# Fitting a nanobody to a DUF86 domain-containing protein

A surface that mixes acidic, hydrophobic and neutral polar groups poses a chemical problem: a binder must cover the greasy parts while replacing the water it strips from the polar ones. The site on this DUF86 domain-containing protein from Bacteroidales presented such a mixture, spread over helices and a loop.

Target sequence: MKDDRPYIDHILQAITKIRKYTENLTREEFENDELIQDAVIRNIEIIGEATKNLSKEFRKIHSNVPWRAMSGMRDKLIHDYVGIDFDVVWETIKEDMPILEDALKDL

Starting nanobody: QVQLVESGGGLVQAGGSLTLSCVASGRTFRLYNMGWFRQAPGKEREFVAAIRGSGGRTNYADSVKGRFTISRDDAKNTVYLQMNSLKPEETAVYYCAAAFIMVHQMTPDTVNYWGQGTQVTVSS

Predicted structure:
């Protein structure tokens, strides 16, 4: 019997790590720090994979959460070989993730 | 399920002003970027303005920059469009739109919920 709670916890932990890694950076500093970029991308992948493991019933009950966008986030943010859109990545981290984190904590 | 109900449309003289409102029902207004589109007869629905769920960052179509202002009141689940210096070509049905916060470009294909629209008629 699959329990959705561990996957929600993994998503929240990944969001916390992304926010911690970037909380004292400017956007310019983020764009010039490949190590932080790789760490953020890795945690974005964790969010996507954990979201894909959530049951369909759980996602339907909480349909106000953007599950599809969360599971597709890596592909949206990283297009082909050199297609990191730093504007979109930075906006996602700074604007969307705090709201998403708050919504997921209420689950 | 989010339901969007627009109000504030009507007839206005060219050069006049009008404020549109859109009240959202349903859960968690903060999870949505809100916007306005418009559709004139025989034309495709076109983007007018958007405001993000966090931070209040705004984006406008070039044709309305400096004349239109979008704002939101999260306590009232309401988004507003202040339209100043209206032109006859802005006669259209104006639609409220909601897209999830992770949508960075609001287009007809990325909008999750639409209102039923409110008519704005700008006379010469």
């Amino acid at each position: 019997m699959k329990d959705d709670r561990p996957y929600i916890d993994h998503i929240l932990q990944a969001i916390t790590k992304i926010r911690k890694y970037t909380e004292n950076l400017t956007r310019e500093e983020f764009e010039n720090d490949e190590l932080i970029q790789d760490a953020v991308i890795r945690n974005i992948e964790i969010i996507g994979e954990a979201t894909k493991n959530l049951s369909k019933e759980f996602r339907k009950i909480h349909s106000n959460v953007p599950w599809r966008a969360m599971s597709g986030m890596r592909d949206k943010l990283i297009h082909d070989y050199v297609g990191i859109d730093f504007d979109v990545v930075w906006e996602t981290i700074k604007e969307d993730m705090p709201i998403l984190e708050d919504a997921l904590k209420d689950l | 399920q989010v339901q969007l109900v627009e109000s504030g449309g009507g007839l206005v003289q060219a050069g006049g002003s009008l404020t549109l409102s859109c009240v959202a029902s349903g859960r968690t207004f903060r999870l949505y970027n809100m916007g306005w589109f418009r559709q004139a007869p025989g034309k495709e629905r076109e983007f007018v303005a958007a405001i993000r769920g966090s931070g209040g960052r705004t984006n406008y179509a070039d044709s309305v920059k400096g004349r239109f202002t979008i704002s939101r009141d999260d306590a009232k689940n309401t988004v507003y469009l202040q339209m100043n210096s209206l032109k006859p070509e802005e006669t259209a049905v104006y639609y409220c739109a909601a897209a999830f916060i992770m949508v960075h470009q609001m287009t007809p294909d990325t909008v999750n919920y639409w209102g039923q629209g409110t008519q704005v008629t700008v006379s010469s």

All structures and binding outcomes below were predicted by computer, and none was measured. Numbering runs sequentially along each chain, without an antibody scheme. Residues belong to the nanobody unless marked as the target's. Each step mutated the incumbent, the best design up to that point, and was compared with it.

## Step 1: F100P

With F100P in CDR3, the nanobody was expected to be a stronger binder, and it became the incumbent. Phenylalanine had rested against target N64 and P66, whereas proline lay against target P66 and A69. Y32 gained packing and a hydrogen bond at target N64. The compact ring may have made room for that tyrosine while stiffening CDR3.

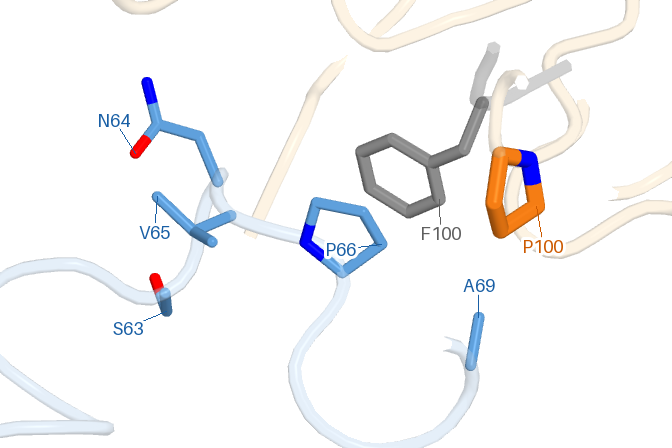
F100P near target N64, P66 and A69, with the old side chain gray, the new one orange and target residues blue. The close-ups each come from a single predicted structure, whose polar contacts are dashed; the discussion ignores those that don't recur across predictions.

## Step 2: R30T + I101L

R30T + I101L was expected to give a weaker binder and was dropped. In CDR1, arginine had lain against target I99, which the shorter threonine only grazed. In CDR3, leucine kept isoleucine's contacts with target D96 and I99. Reduced reach at position 30 was a plausible cause, but neither mutation was tested alone.

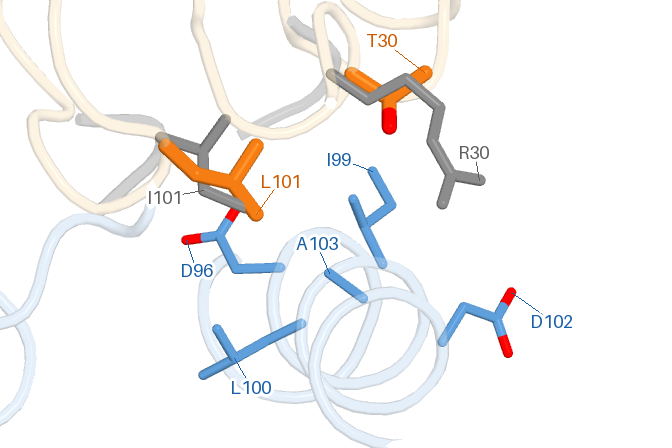
R30T + I101L near target D96 and I99.

## Step 3: T28N

A stronger binder was expected from T28N, which was carried forward. This CDR1 threonine had hydrogen-bonded to target N64, while asparagine only brushed target N64, V65 and A103. The contacts did not explain the gain.

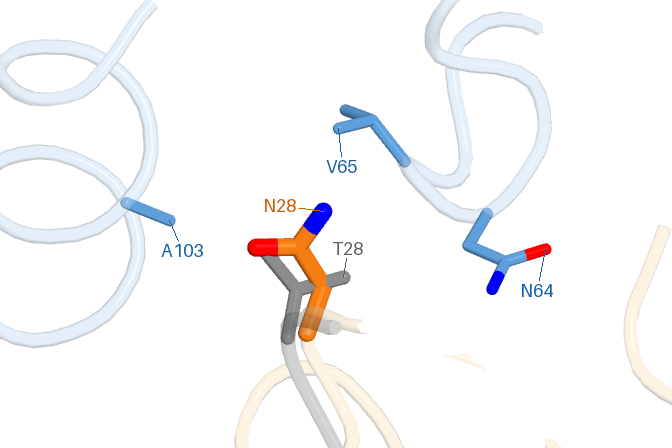
T28N near target N64, V65 and A103.

## Step 4: Y32R

Y32R, in CDR1, was expected to make a much weaker binder and was discarded. Tyrosine had packed against target N64 and P66 and hydrogen-bonded to the backbone of the former. Arginine made a hydrogen bond to target N64 but lost the packing, suggesting that a flexible polar chain could not replace the flat ring.

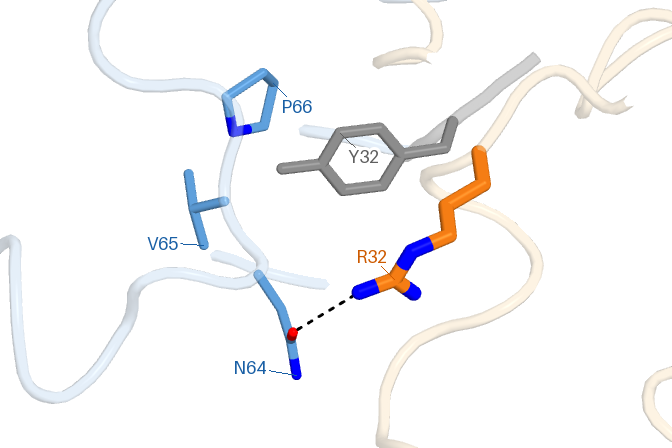
Y32R near target N64, V65 and P66.

## Step 5: R30Y

The R30Y variant was expected to be a far weaker binder and was set aside. Tyrosine retained arginine's contact with target I99 and added target A103, but L31 lost target P66. The rigid ring may have disturbed CDR1, and the mutation also removed a positive charge near an acidic surface.

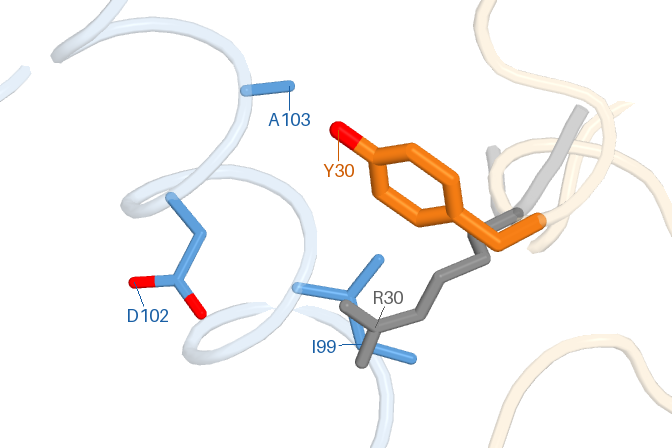
R30Y near target I99, D102 and A103.

## Step 6: Y32S

Y32S was also expected to yield a much weaker binder, so tyrosine stayed. Serine made no lasting contact with the target. It had a hydroxyl, but presumably lacked the length to reach the backbone of target N64 and the surface to cover target P66.

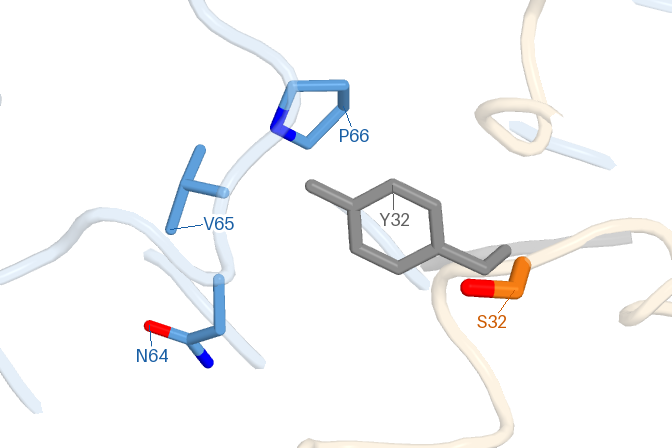
Y32S near target N64, V65 and P66.

## Step 7: G53S + S54L

For the CDR2 pair G53S + S54L, the expectation was a weaker binder, and neither was kept. Position 53 skimmed target I99 before and after. Leucine at 54 kept serine's contacts with target E95 and I99 and added target P98, while R30 lost target I99. Either reduced backbone freedom or a greasy group beside a carboxylate could have been responsible.

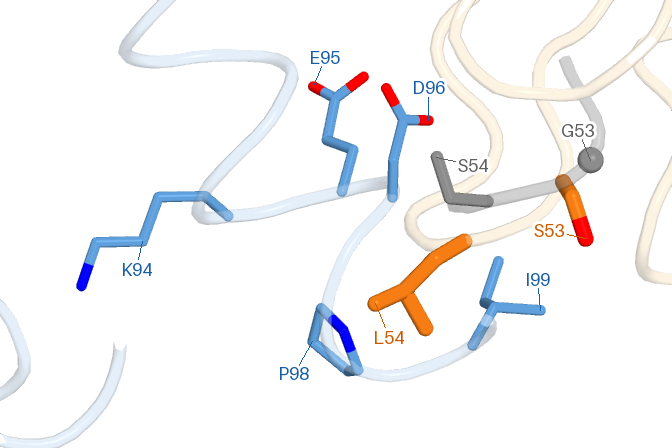
G53S + S54L near target E95, P98 and I99.

## Step 8: Y32L

Y32L was expected to be a weaker binder than the incumbent and was rejected. Leucine held none of tyrosine's contacts with target N64 and P66, so hydrophobic bulk alone apparently did not suffice. The contacts left unexplained why the penalty was milder than with arginine or serine.

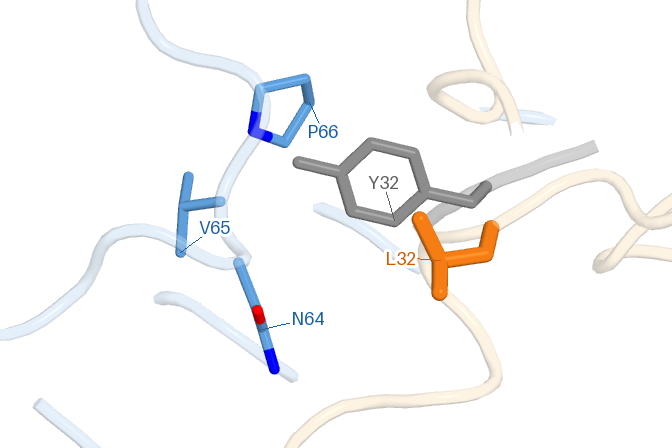
Y32L near target N64, V65 and P66.

## Step 9: R27T

A far weaker binder was expected after R27T in CDR1, and arginine was retained. Its backbone had hydrogen-bonded to target N64, which threonine scarcely reached. Threonine has the same backbone groups, so the effect was probably indirect, perhaps through a branched side chain altering the loop's shape.

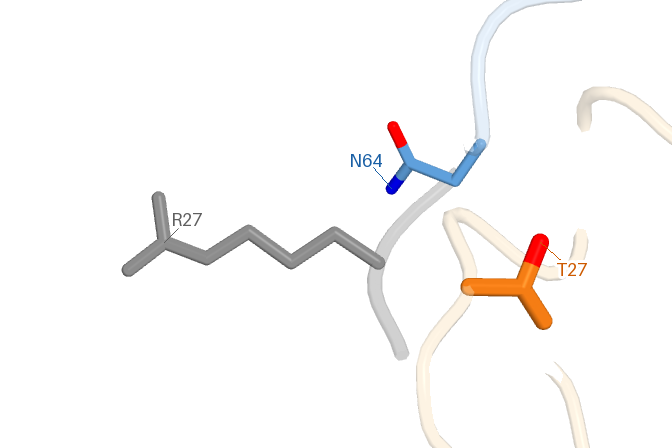
R27T near target N64.

## Step 10: R52K + P100F

Together, R52K + P100F were expected to produce a weaker binder, leaving the incumbent in place. In CDR2, arginine had formed salt bridges with target E91, E95 and D96. Lysine kept the first and last but merely touched target E95. Phenylalanine traded target A69 for target N64, and Y32 lost target P66. Step 1 made the loss of proline the likelier cause.

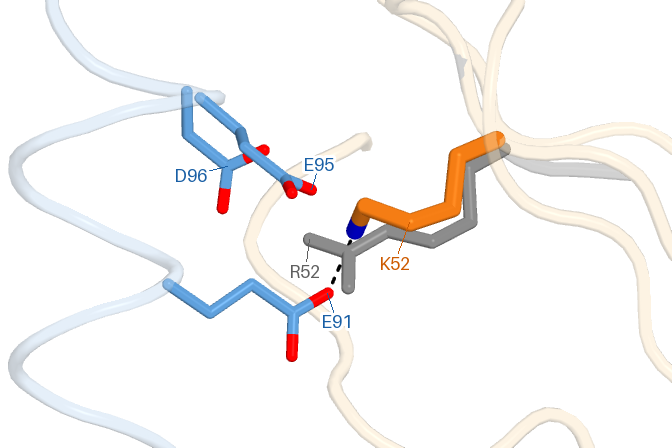
R52K near target E91, E95 and D96.

## Step 11: I101R + M102L

The CDR3 pair I101R + M102L was expected to be a much weaker binder and was abandoned. I101 had packed against target D96 and I99, and M102 against target A69 and M70. The mutant could not be placed reliably on the target, so its contacts were unknown. Burying a charge may have been costly, but the two mutations were not separated.

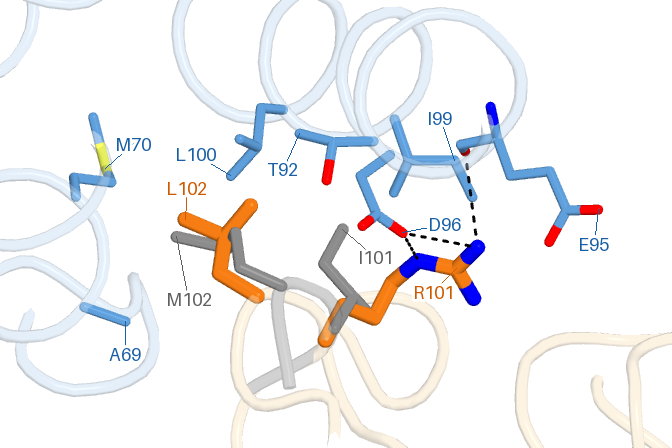
I101R + M102L near target A69, M70, D96 and I99.

## Step 12: L31M

Conservative as it looked, L31M in CDR1 was expected to give a far weaker binder and was not adopted. Leucine had nestled among target V65, P66, I99, L100 and A103. Methionine lost target V65 and L100, and the R27 backbone lost its hydrogen bond to target N64. This hydrophobic patch seemed to suit leucine's forked shape better than an unbranched chain.

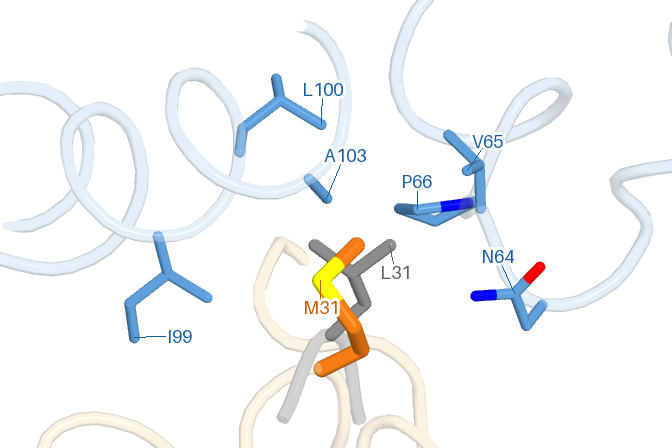
L31M near target V65, P66, I99, L100 and A103.

## Step 13: P100N

P100N led to the expectation of a much weaker binder, so proline remained. Asparagine still touched target P66 but lost target A69. Like phenylalanine, it lacked proline's backbone restraint, and its polar amide probably matched these nonpolar neighbors poorly.

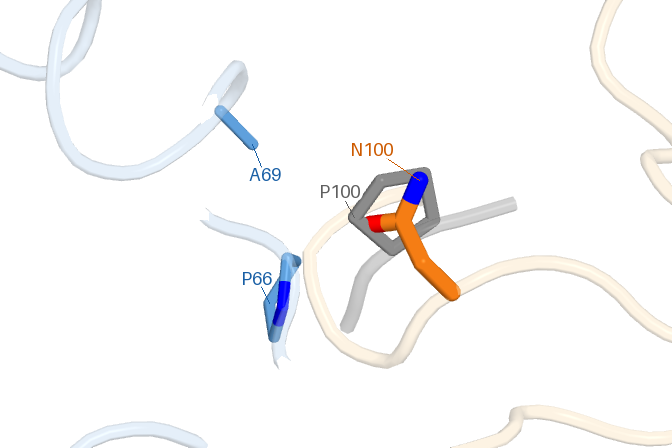
P100N near target P66 and A69.

## Step 14: M102I

M102I was expected to be about as strong a binder as the incumbent, which stayed. Isoleucine kept methionine's contacts with target A69 and M70 and added target M73 and D96, suggesting some tolerance of hydrophobic shape. Framework Q1 and V2 lost their contacts with target N64, as in many unfavorable steps, so that loss alone was a poor guide to outcome.

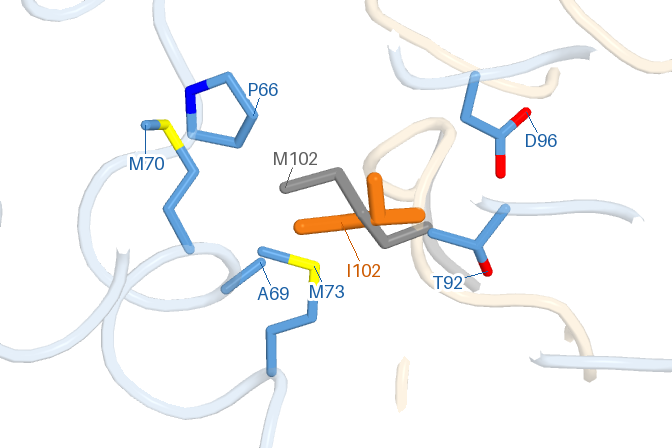
M102I near target A69, M70, M73 and D96.

## Step 15: Y32V

With Y32V, a far weaker binder was expected, and the mutation was discarded. The short valine formed no stable contact where tyrosine had engaged target N64 and P66. Every replacement had lost this packing, which pointed to a need for the ring, perhaps together with its hydroxyl.

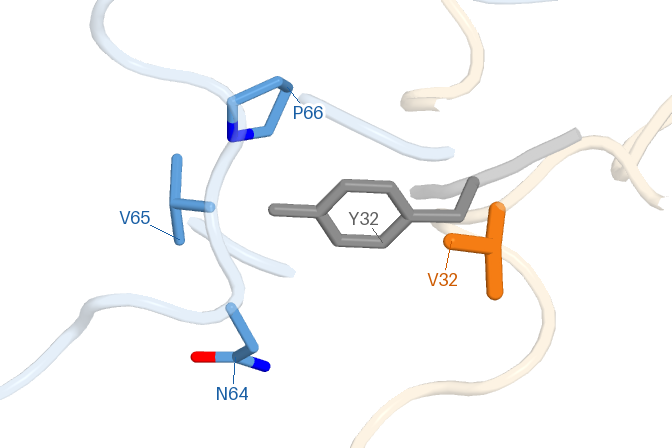
Y32V near target N64, V65 and P66.

## Step 16: N28H + R52K

N28H + R52K was expected to be a stronger binder and became the incumbent. Histidine settled against target N64 and V65, which asparagine had only brushed, plausibly because its ring offered more surface. Lysine kept salt bridges to target E91 and D96, but both it and R57 lost those to target E95. This step alone could not apportion the credit.

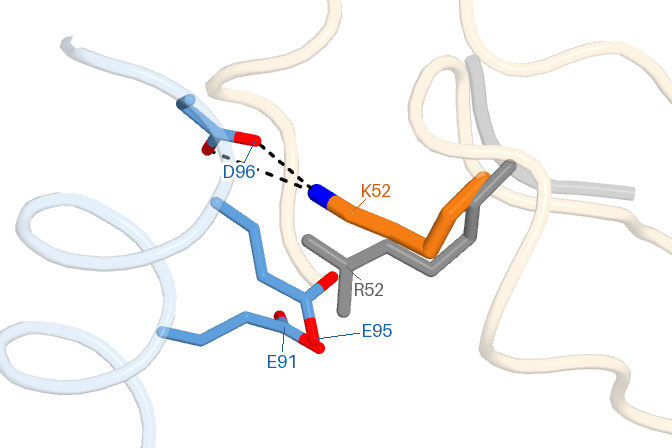
R52K near target E91, E95 and D96.

## Step 17: Y113E

The CDR3 mutation Y113E was expected to make a much weaker binder and was dropped. Tyrosine had only lightly touched target S63, and glutamate held no contact. Q1, V2 and S25 all lost target N64. The ring may have supported the neighboring nanobody structure, or the added negative charge may have suited the acidic target poorly.

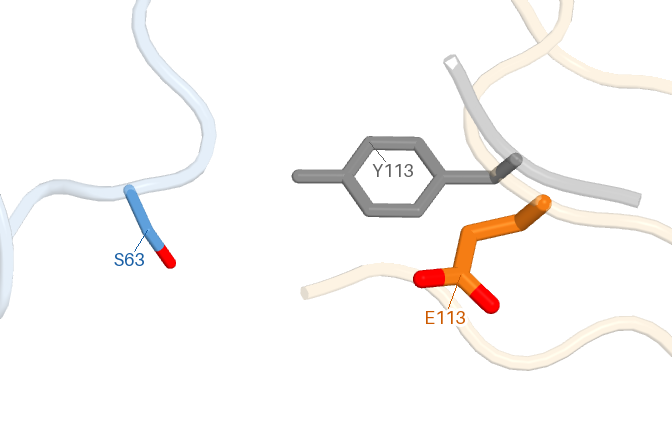
Y113E near target S63.

## Step 18: K52R

Reverting with K52R was expected to give neither a stronger nor a weaker binder to any clear degree, so lysine stayed. Salt bridges to target E95 returned at both positions 52 and 57, without evident benefit. Because either basic residue served, the gain in step 16 most likely came from H28.

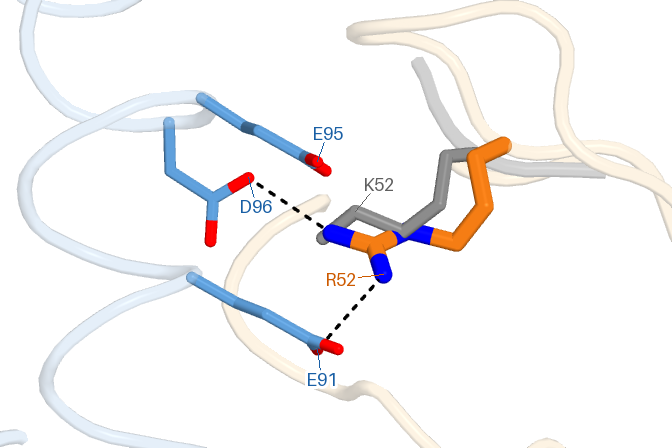
K52R near target E91, E95 and D96.

## The final design

The best design came from step 16 and carried T28H + R52K + F100P relative to the start. It was expected to be a far stronger binder than the starting nanobody, and its interface was predicted with confidence.

Final nanobody: QVQLVESGGGLVQAGGSLTLSCVASGRHFRLYNMGWFRQAPGKEREFVAAIKGSGGRTNYADSVKGRFTISRDDAKNTVYLQMNSLKPEETAVYYCAAAPIMVHQMTPDTVNYWGQGTQVTVSS

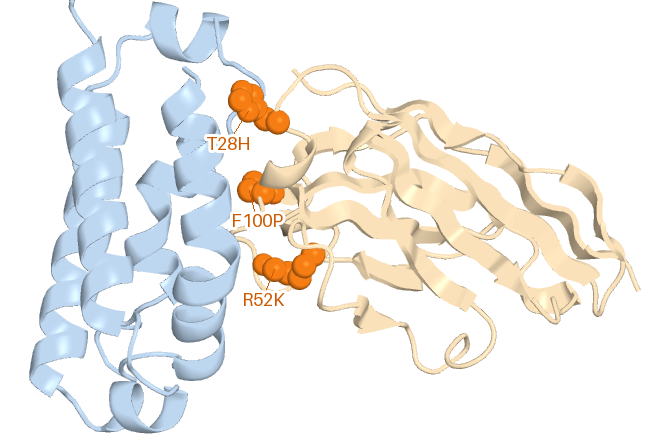
The final complex, with the target pale blue, the nanobody pale orange and side chains that differ from the start as orange spheres.

## What the target wants

The predictions favored close packing around the target's S63–P66 loop: tyrosine at 32 for its ring and hydrogen bond, histidine at 28, and a compact proline at 100 against target P66 and A69. They favored leucine at 31 for the hydrophobic patch around target V65, I99 and L100, and accepted methionine or isoleucine at 102 against target A69 and M70. At the acidic patch of target E91, E95 and D96, lysine and arginine at 52 served about equally. I101, R57 and H104 also lined the interface but were never changed alone.

The predictions disfavored every replacement tried for Y32, methionine at 31, and phenylalanine or asparagine at 100. They also argued for keeping R27, R30 and Y113, despite their modest direct contacts. Extra contacts alone did not ensure stronger predicted binding, and the fit of each side chain appeared to matter more.